Researcher: The target is an AraC effector-binding domain-containing protein from Gammaproteobacteria, and the design is a 68-residue minibinder.

Target: MKHRILELPAFDLVGMEFKPASDGSIRALWQRFLPQAPQLANRTDAQVLYGLCTHDERGEFRYIAGAQVSPAEVPPGMLQIRVPAQKYAVFVHRGTVDEMPDSFQRIYSELLALRGLEPRQAPAFERYDEHFKGPDDPASEVELYIPVY

Starting design: SEEKLEAIRKELERFRDSGRLNFKEIRDYLKRQMTDDEEEQEEILSVLASVFKNFPGFVAWLIDAVMQ

The predicted pose of the binder on its target:
Amino acid sequence: MKHRILELPAFDLVGMEFKPASDGSIRALWQRFLPQAPQLANRTDAQVLYGLCTHDERGEFRYIAGAQVSPAEVPPGMLQIRVPAQKYAVFVHRGTVDEMPDSFQRIYSELLALRGLEPRQAPAFERYDEHFKGPDDPASEVELYIPVY
Amino acid sequence: SEEKLEAIRKELERFRDSGRLNFKEIRDYLKRQMTDDEEEQEEILSVLASVFKNFPGFVAWLIDAVMQ
């Protein structure tokens, strides 16, 4: 699994938060969010969606399915969250969504250390573009942005 | 209970400190700890997020797998 180093400025997402008890799965969250994404008038890239993996101020887990926006009024049932300016190691997951944990396990357990990279306590995210062929297609590609020092 | 949460924390720390984030073993362990009590679920997930605070993508998909 090759990686690139990339620095990004801060950007804003609007989306829906994963509620494990009520959603039951991240897939169900995406099924709620996907029909709404085209309705976002302030969306800045119609080809790209994000899965944000983060924590709140109290250290509680958060996952947000969202789209990049210019700041504006947040639709009912959604939230806006800022992703800070950050340096990333960007890896490409190839496979189904069910195989996503294997990629994260490999990145965090092995690849970062082998490449002299140190993970930061900052949001990580998945970036879905035209190379994502659906959650069950083994030819799907998903970019995994890992915050690093 | 506080005793159960502390035992879970120590076991998750052993997984983390082993140098291998074995997703399937951690998932199976946590599935055995989960109950239908929503408050207890939230407490266990909070412990999980705390132990693996440097690995948010792993945490996200582990929670996904455990809650199914």

How does the binder sit?

Modeller: These structures and binding effects all come from prediction, not from laboratory measurement. The binder's fourth helix supplies much of the interface. Its Trp61 lies among the target's Ile26, Val97, Met100, Pro101 and Phe104 and hydrogen-bonds to Glu126, while its Asp64 hydrogen-bonds to the backbone of target Ile26. Binder Leu21, Phe55 and Phe58 gather around target Tyr108.

Researcher: What happens with phenylalanine in place of the binder's Ile63 and isoleucine in place of Asp64?

Modeller: Predicted binding is far weaker, so the start remains the running best. Phe63 adds contact with target Phe18, but isoleucine cannot make aspartate's hydrogen bond to the target's Ile26 backbone. That loss may matter, though either mutation could be responsible.

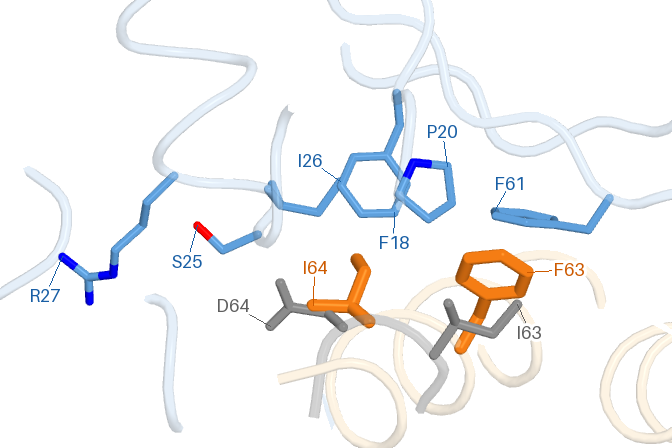
Phenylalanine in place of Ile63 and isoleucine in place of Asp64 near target Phe18, Pro20, Ile26 and Phe61, with old side chains gray, new ones orange and target residues blue. Here and below, any dashes link polar atoms that lie close in one sampled model; the discussion ignores those that don't recur across predictions.

Researcher: And proline in place of Asn22, with leucine in place of Phe58?

Modeller: The pair is predicted to improve binding and becomes the running best. Leu58 packs against target Gln105 and Tyr108, as phenylalanine did. Position 22 still only grazes Gln105, but binder Arg20 and Leu21 gain backbone hydrogen bonds to it. Proline may steady the loop, or leucine may fit better.

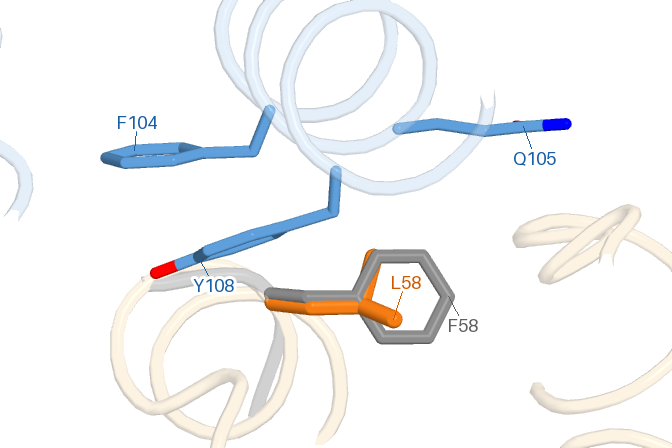
Leucine in place of Phe58, with target Phe104, Gln105 and Tyr108.

Researcher: What about lysine in place of Arg20 and tyrosine in place of Phe55?

Modeller: This design is more likely to bind, by the model, and both mutations carry forward. Position 20 keeps its backbone bond to target Gln105, and the ring at 55 still rests on target Tyr108. The contacts don't explain the gain.

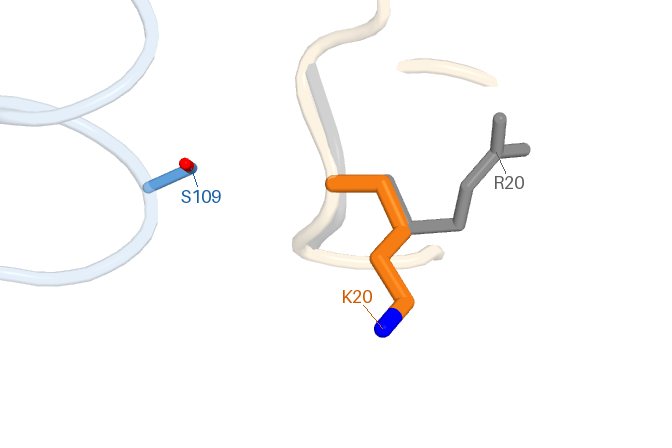
Lysine in place of Arg20, with target Ser109.

Researcher: Leucine in place of Gly57, in the fourth helix?

Modeller: Predicted binding is about the same, and glycine stays. Leucine keeps the backbone bond to target Tyr108 and reaches hydrophobic target residues including Phe104, Phe125 and Ile146. However, binder Pro56 and Ala60 lose target Cys53, and Leu58 loses target Gln105, perhaps offsetting the new packing.

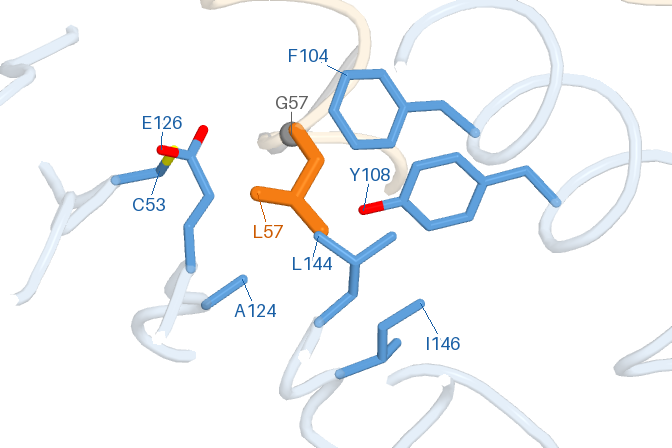
Leucine in place of Gly57, with target Cys53, Phe104, Tyr108 and Ile146.

Researcher: Aspartate in place of Asn54, plus proline in place of Gly57?

Modeller: Together they are predicted to diminish binding and are dropped. Asp54 gains a hydrogen bond to target Gln121. Pro57 packs against target Phe104 and Tyr108, but proline has no backbone NH, and the bond to Tyr108 disappears. The binder's third helix also loses contacts with target Glu60 and Phe61.

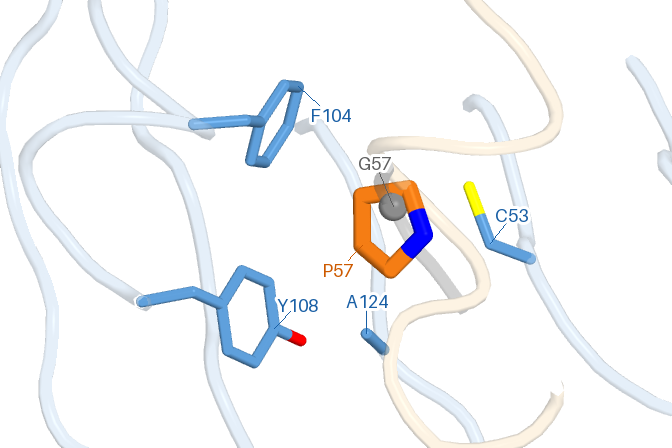
Proline in place of Gly57, with target Cys53, Phe104, Tyr108 and Ala124.

Researcher: Arginine in place of Lys20, with histidine in place of Tyr55?

Modeller: The model sees little difference, so the running best stands. Arg20 lacks the backbone bond to target Gln105, while His55 maintains the packing on target Tyr108. Another flat ring seems acceptable there.

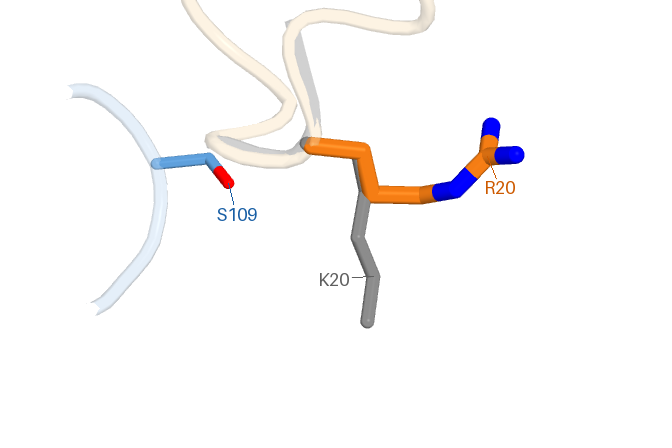
Arginine in place of Lys20, with target Ser109.

Researcher: How about asparagine in place of Gly19 and arginine in place of Ser46?

Modeller: Predicted binding holds level, and neither is kept. Position 19 still just brushes target Ser109. In the third helix, Arg46 replaces serine's hydrogen bond to target Glu60 with a salt bridge, possibly an even trade.

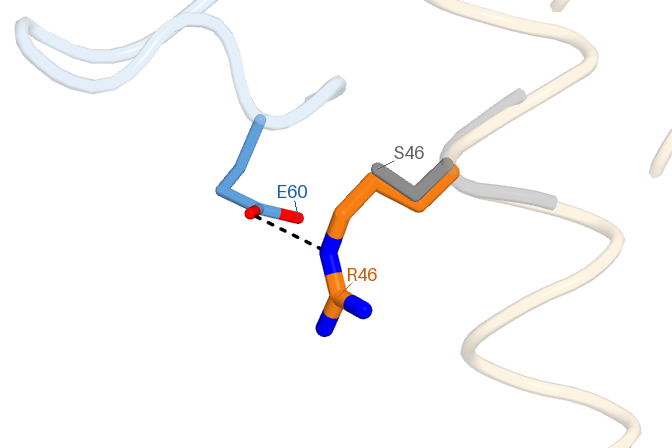
Arginine in place of Ser46, with target Glu60.

Researcher: Tryptophan in place of Leu21?

Modeller: That is predicted to impair binding, so leucine stays. Both residues pack against target Tyr108 and Ser109 and bond to Gln105 through the backbone. The contacts give no explanation, though the larger ring may be awkward in this loop.

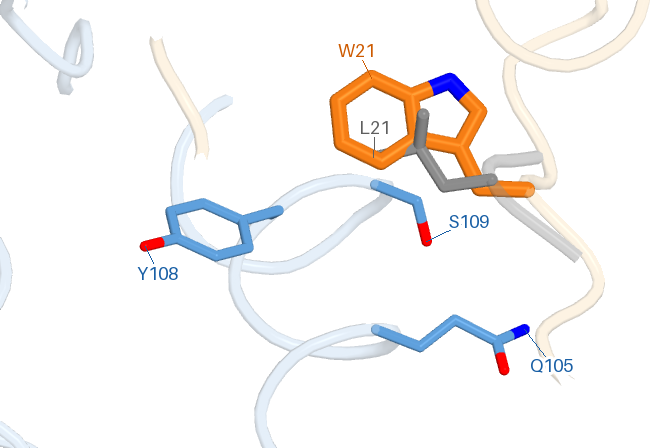
Tryptophan in place of Leu21, with target Gln105, Tyr108 and Ser109.

Researcher: Tyrosine in place of Trp61?

Modeller: Predicted binding hardly moves, and tryptophan is retained. Tyrosine no longer reaches target Val97 but preserves the other hydrophobic contacts and the hydrogen bond to target Glu126. This pocket appears to accept either aromatic donor.

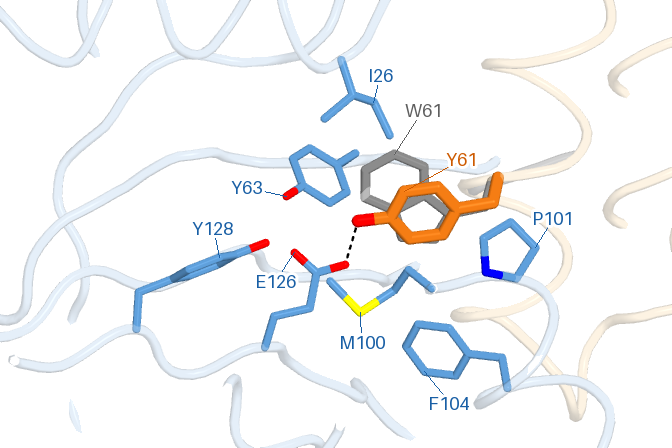
Tyrosine in place of Trp61, with target Ile26, Met100, Phe104 and Glu126.

Researcher: Threonine in place of Lys53?

Modeller: The design is about as likely to bind, by the model, so lysine remains. Threonine keeps this loop's packing against target Gln121 and adds a hydrogen bond, which may merely replace one to water.

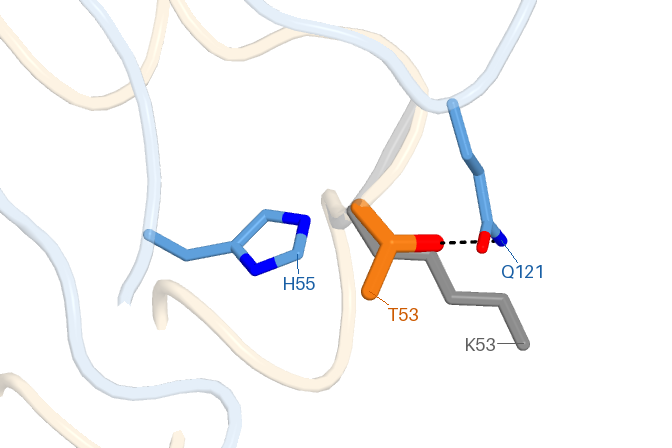
Threonine in place of Lys53, with target His55 and Gln121.

Researcher: Tryptophan in place of Lys20, and alanine in place of Val59?

Modeller: Predicted binding is weaker, and both are discarded. Trp20 retains the backbone bond to target Gln105 without adding packing. Alanine scarcely reaches target Phe61, which valine packed against, so lost hydrophobic contact is a plausible cause.

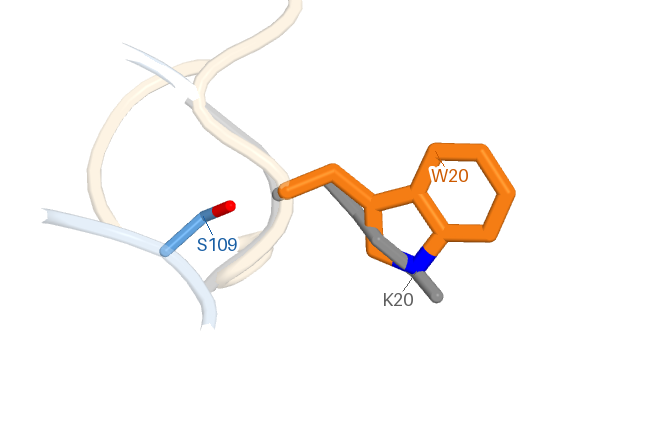
Tryptophan in place of Lys20, with target Ser109.

Researcher: Isoleucine in place of Ala49, with glutamate in place of Tyr55?

Modeller: This design is much less likely to bind, by the model, and is set aside. Position 49 still meets target Phe61, but Glu55 puts a charge against target Tyr108, where a ring lay. Binder Leu21 also loses target Tyr108 and Ser109, suggesting that one or both mutations disturb this cluster.

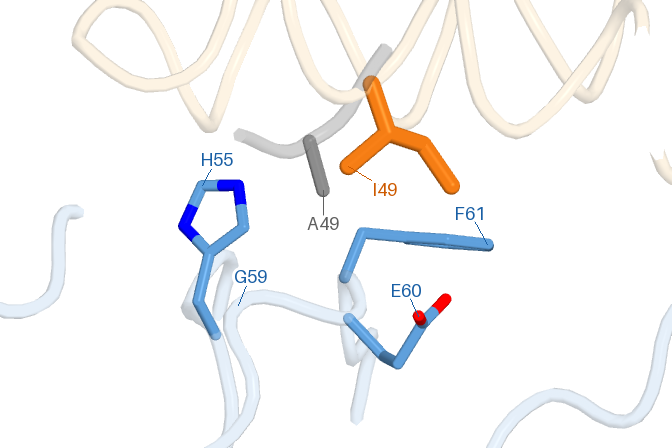
Isoleucine in place of Ala49, with target His55, Glu60 and Phe61.

Researcher: Isoleucine in place of Pro22?

Modeller: Predicted binding is essentially unchanged, and proline stays. Either residue only skims target Gln105. The backbone bonds from binder Lys20 and Leu21 to Gln105 vanish, so they seem dispensable, as does proline itself.

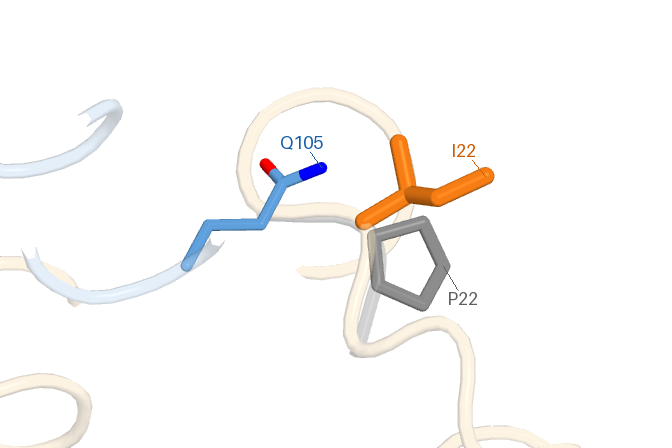
Isoleucine in place of Pro22, with target Gln105.

Researcher: Leucine in place of Tyr55 and glycine in place of Asp64?

Modeller: They are predicted to diminish binding sharply, leaving the running best as it was. Leu55 still contacts target Tyr108, though without a ring. Gly64 gives up both the hydrogen bond and the packing with target Ile26, and glycine may also loosen the helix.

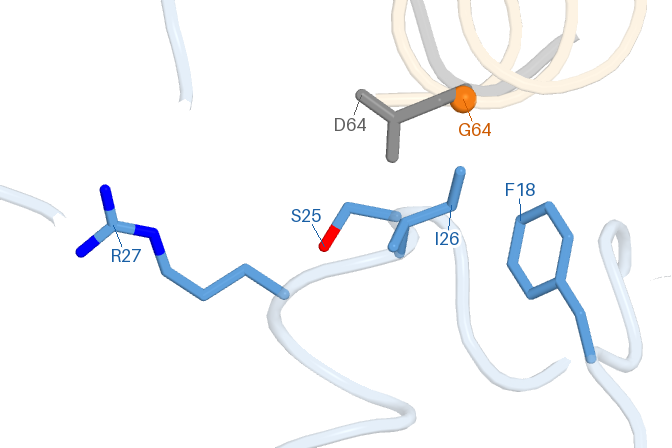
Glycine in place of Asp64, with target Phe18, Ser25, Ile26 and Arg27.

Researcher: Leucine in place of Asn54?

Modeller: This mutation is predicted to boost binding and gives a new running best. Asparagine only brushed the target's Tyr108 and its loop from Pro119 to Gln121, whereas leucine packs against Gln121. Even a polar residue like glutamine has a nonpolar stem, which leucine probably covers.

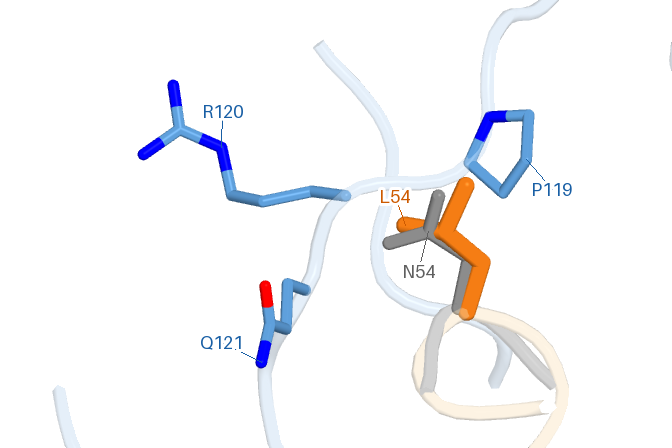
Leucine in place of Asn54, with target Pro119, Arg120 and Gln121.

Researcher: Lysine in place of Ala49, with alanine in place of Asp64?

Modeller: The design is less likely to bind, by the model, and is not kept. Lys49 forms a salt bridge with target Glu60, but binder Ser46 loses its bond there. Ala64 packs against target Phe18 and Ile26, yet the hydrogen bond to the Ile26 backbone is again missing.

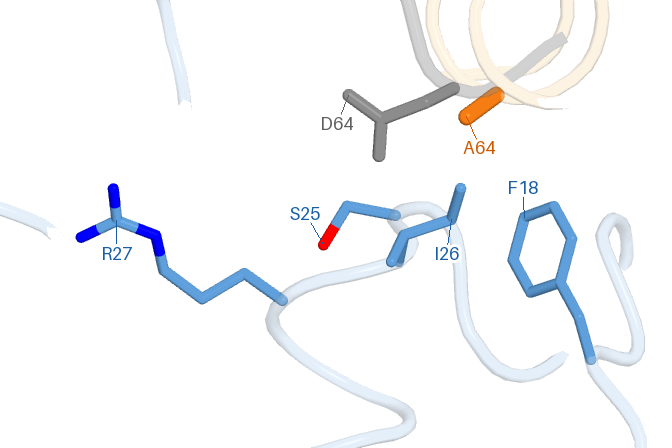
Alanine in place of Asp64, with target Phe18, Ser25, Ile26 and Arg27.

Researcher: Phenylalanine in place of Leu58, and methionine in place of Ala60?

Modeller: Predicted binding is much weaker, so neither carries forward. Phe58 keeps the same partners, while Met60 leaves target Phe61 and extends to Phe18, Ile26 and Cys53. Binder Phe23 and Gly57 lose their backbone bonds to the target, and Trp61 loses target Pro101. The added bulk may shift the helix.

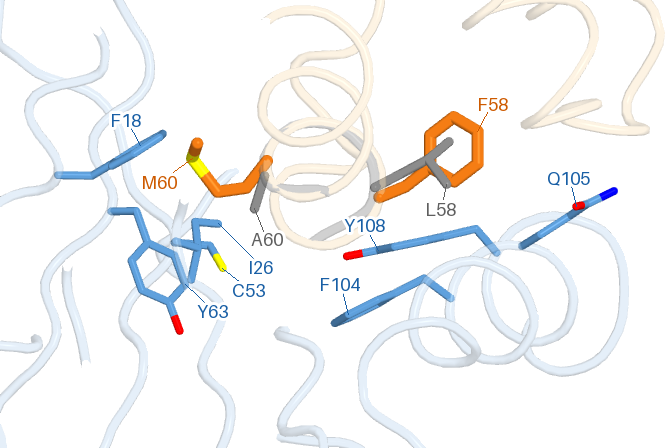
Methionine in place of Ala60 and phenylalanine in place of Leu58, with target Phe18, Ile26, Tyr63 and Tyr108.

Researcher: Phenylalanine in place of Gly19, with glutamine in place of Leu21?

Modeller: The combination is predicted to impair binding and is dropped. Phe19 gains packing against target Tyr108 and Ser109, while Gln21 loses it and keeps only the backbone bond to target Gln105. The ring apparently cannot stand in for leucine.

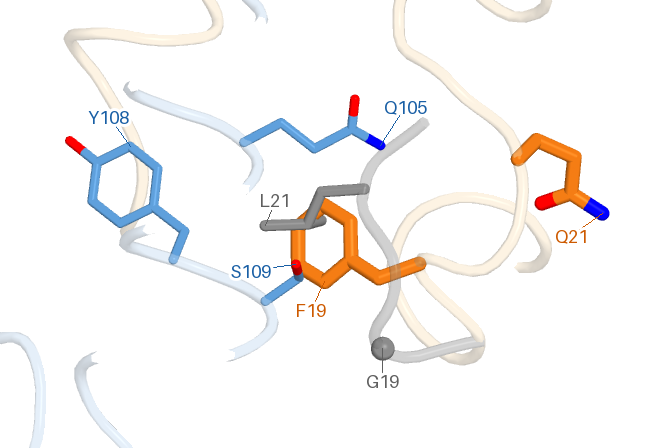
Glutamine in place of Leu21 and phenylalanine in place of Gly19, with target Gln105, Tyr108 and Ser109 and the old binder laid onto the new pose.

Researcher: Tyrosine in place of Phe23, and glutamine in place of Leu54?

Modeller: Predicted binding is far weaker, and the running best holds. Tyr23 gains a hydrogen bond to target Asp102 but loses the backbone bond to target Gln105. Gln54 gives up leucine's packing on target Gln121, and the binder's third helix loses contacts too. Either mutation could contribute.

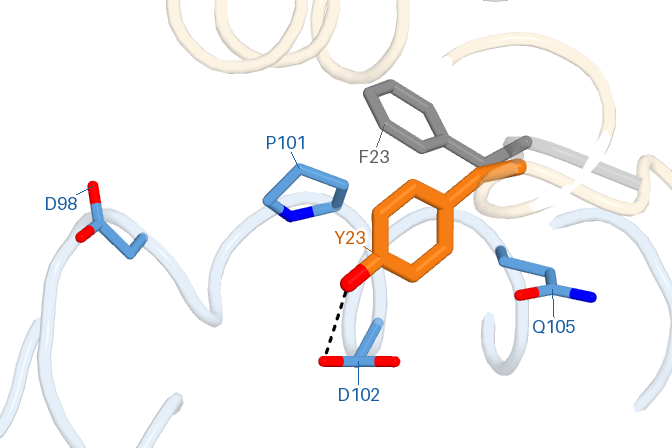
Tyrosine in place of Phe23, with target Pro101, Asp102 and Gln105.

Researcher: Which design is best overall?

Modeller: The one carrying Lys20, Pro22, Leu54, Tyr55 and Leu58. By the model, it is far more likely to bind than the start, and its interface is confidently predicted.

Final design: SEEKLEAIRKELERFRDSGKLPFKEIRDYLKRQMTDDEEEQEEILSVLASVFKLYPGLVAWLIDAVMQ

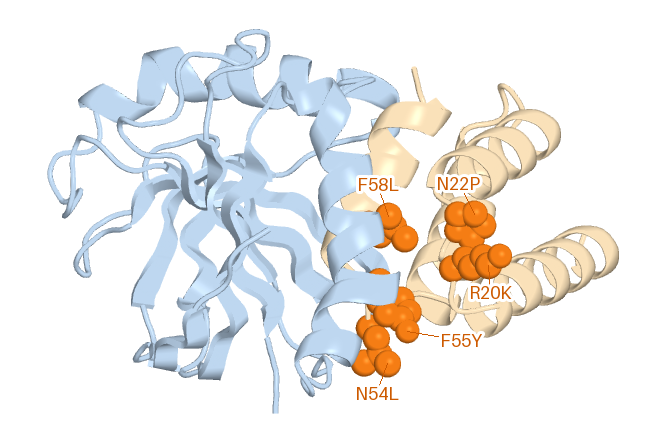
The final complex, with the target pale blue, the binder pale orange and side chains that differ from the start as orange spheres.

Researcher: So what does this target want from a binder?

Modeller: The predictions favor an aromatic hydrogen-bond donor at binder position 61, facing the target's hydrophobic pocket and Glu126, and aspartate at 64 for the target's Ile26 backbone. Around target Tyr108, they favor leucines at 21 and 58 and a ring at 55. Leucine at 54, against target Gln121, is the only gain traced to a single mutation. The favored designs also keep Phe23 against target Pro101, and Val59 and a small Ala60 against target Phe61.

Avoid tryptophan at 21. With less certainty, since these came in paired mutations, avoid removing Asp64, losing the ring at 55, putting proline at 57 or enlarging 58 and 60 together. Extra polar bonds to target Glu60 or Gln121 bring no predicted gain in these designs.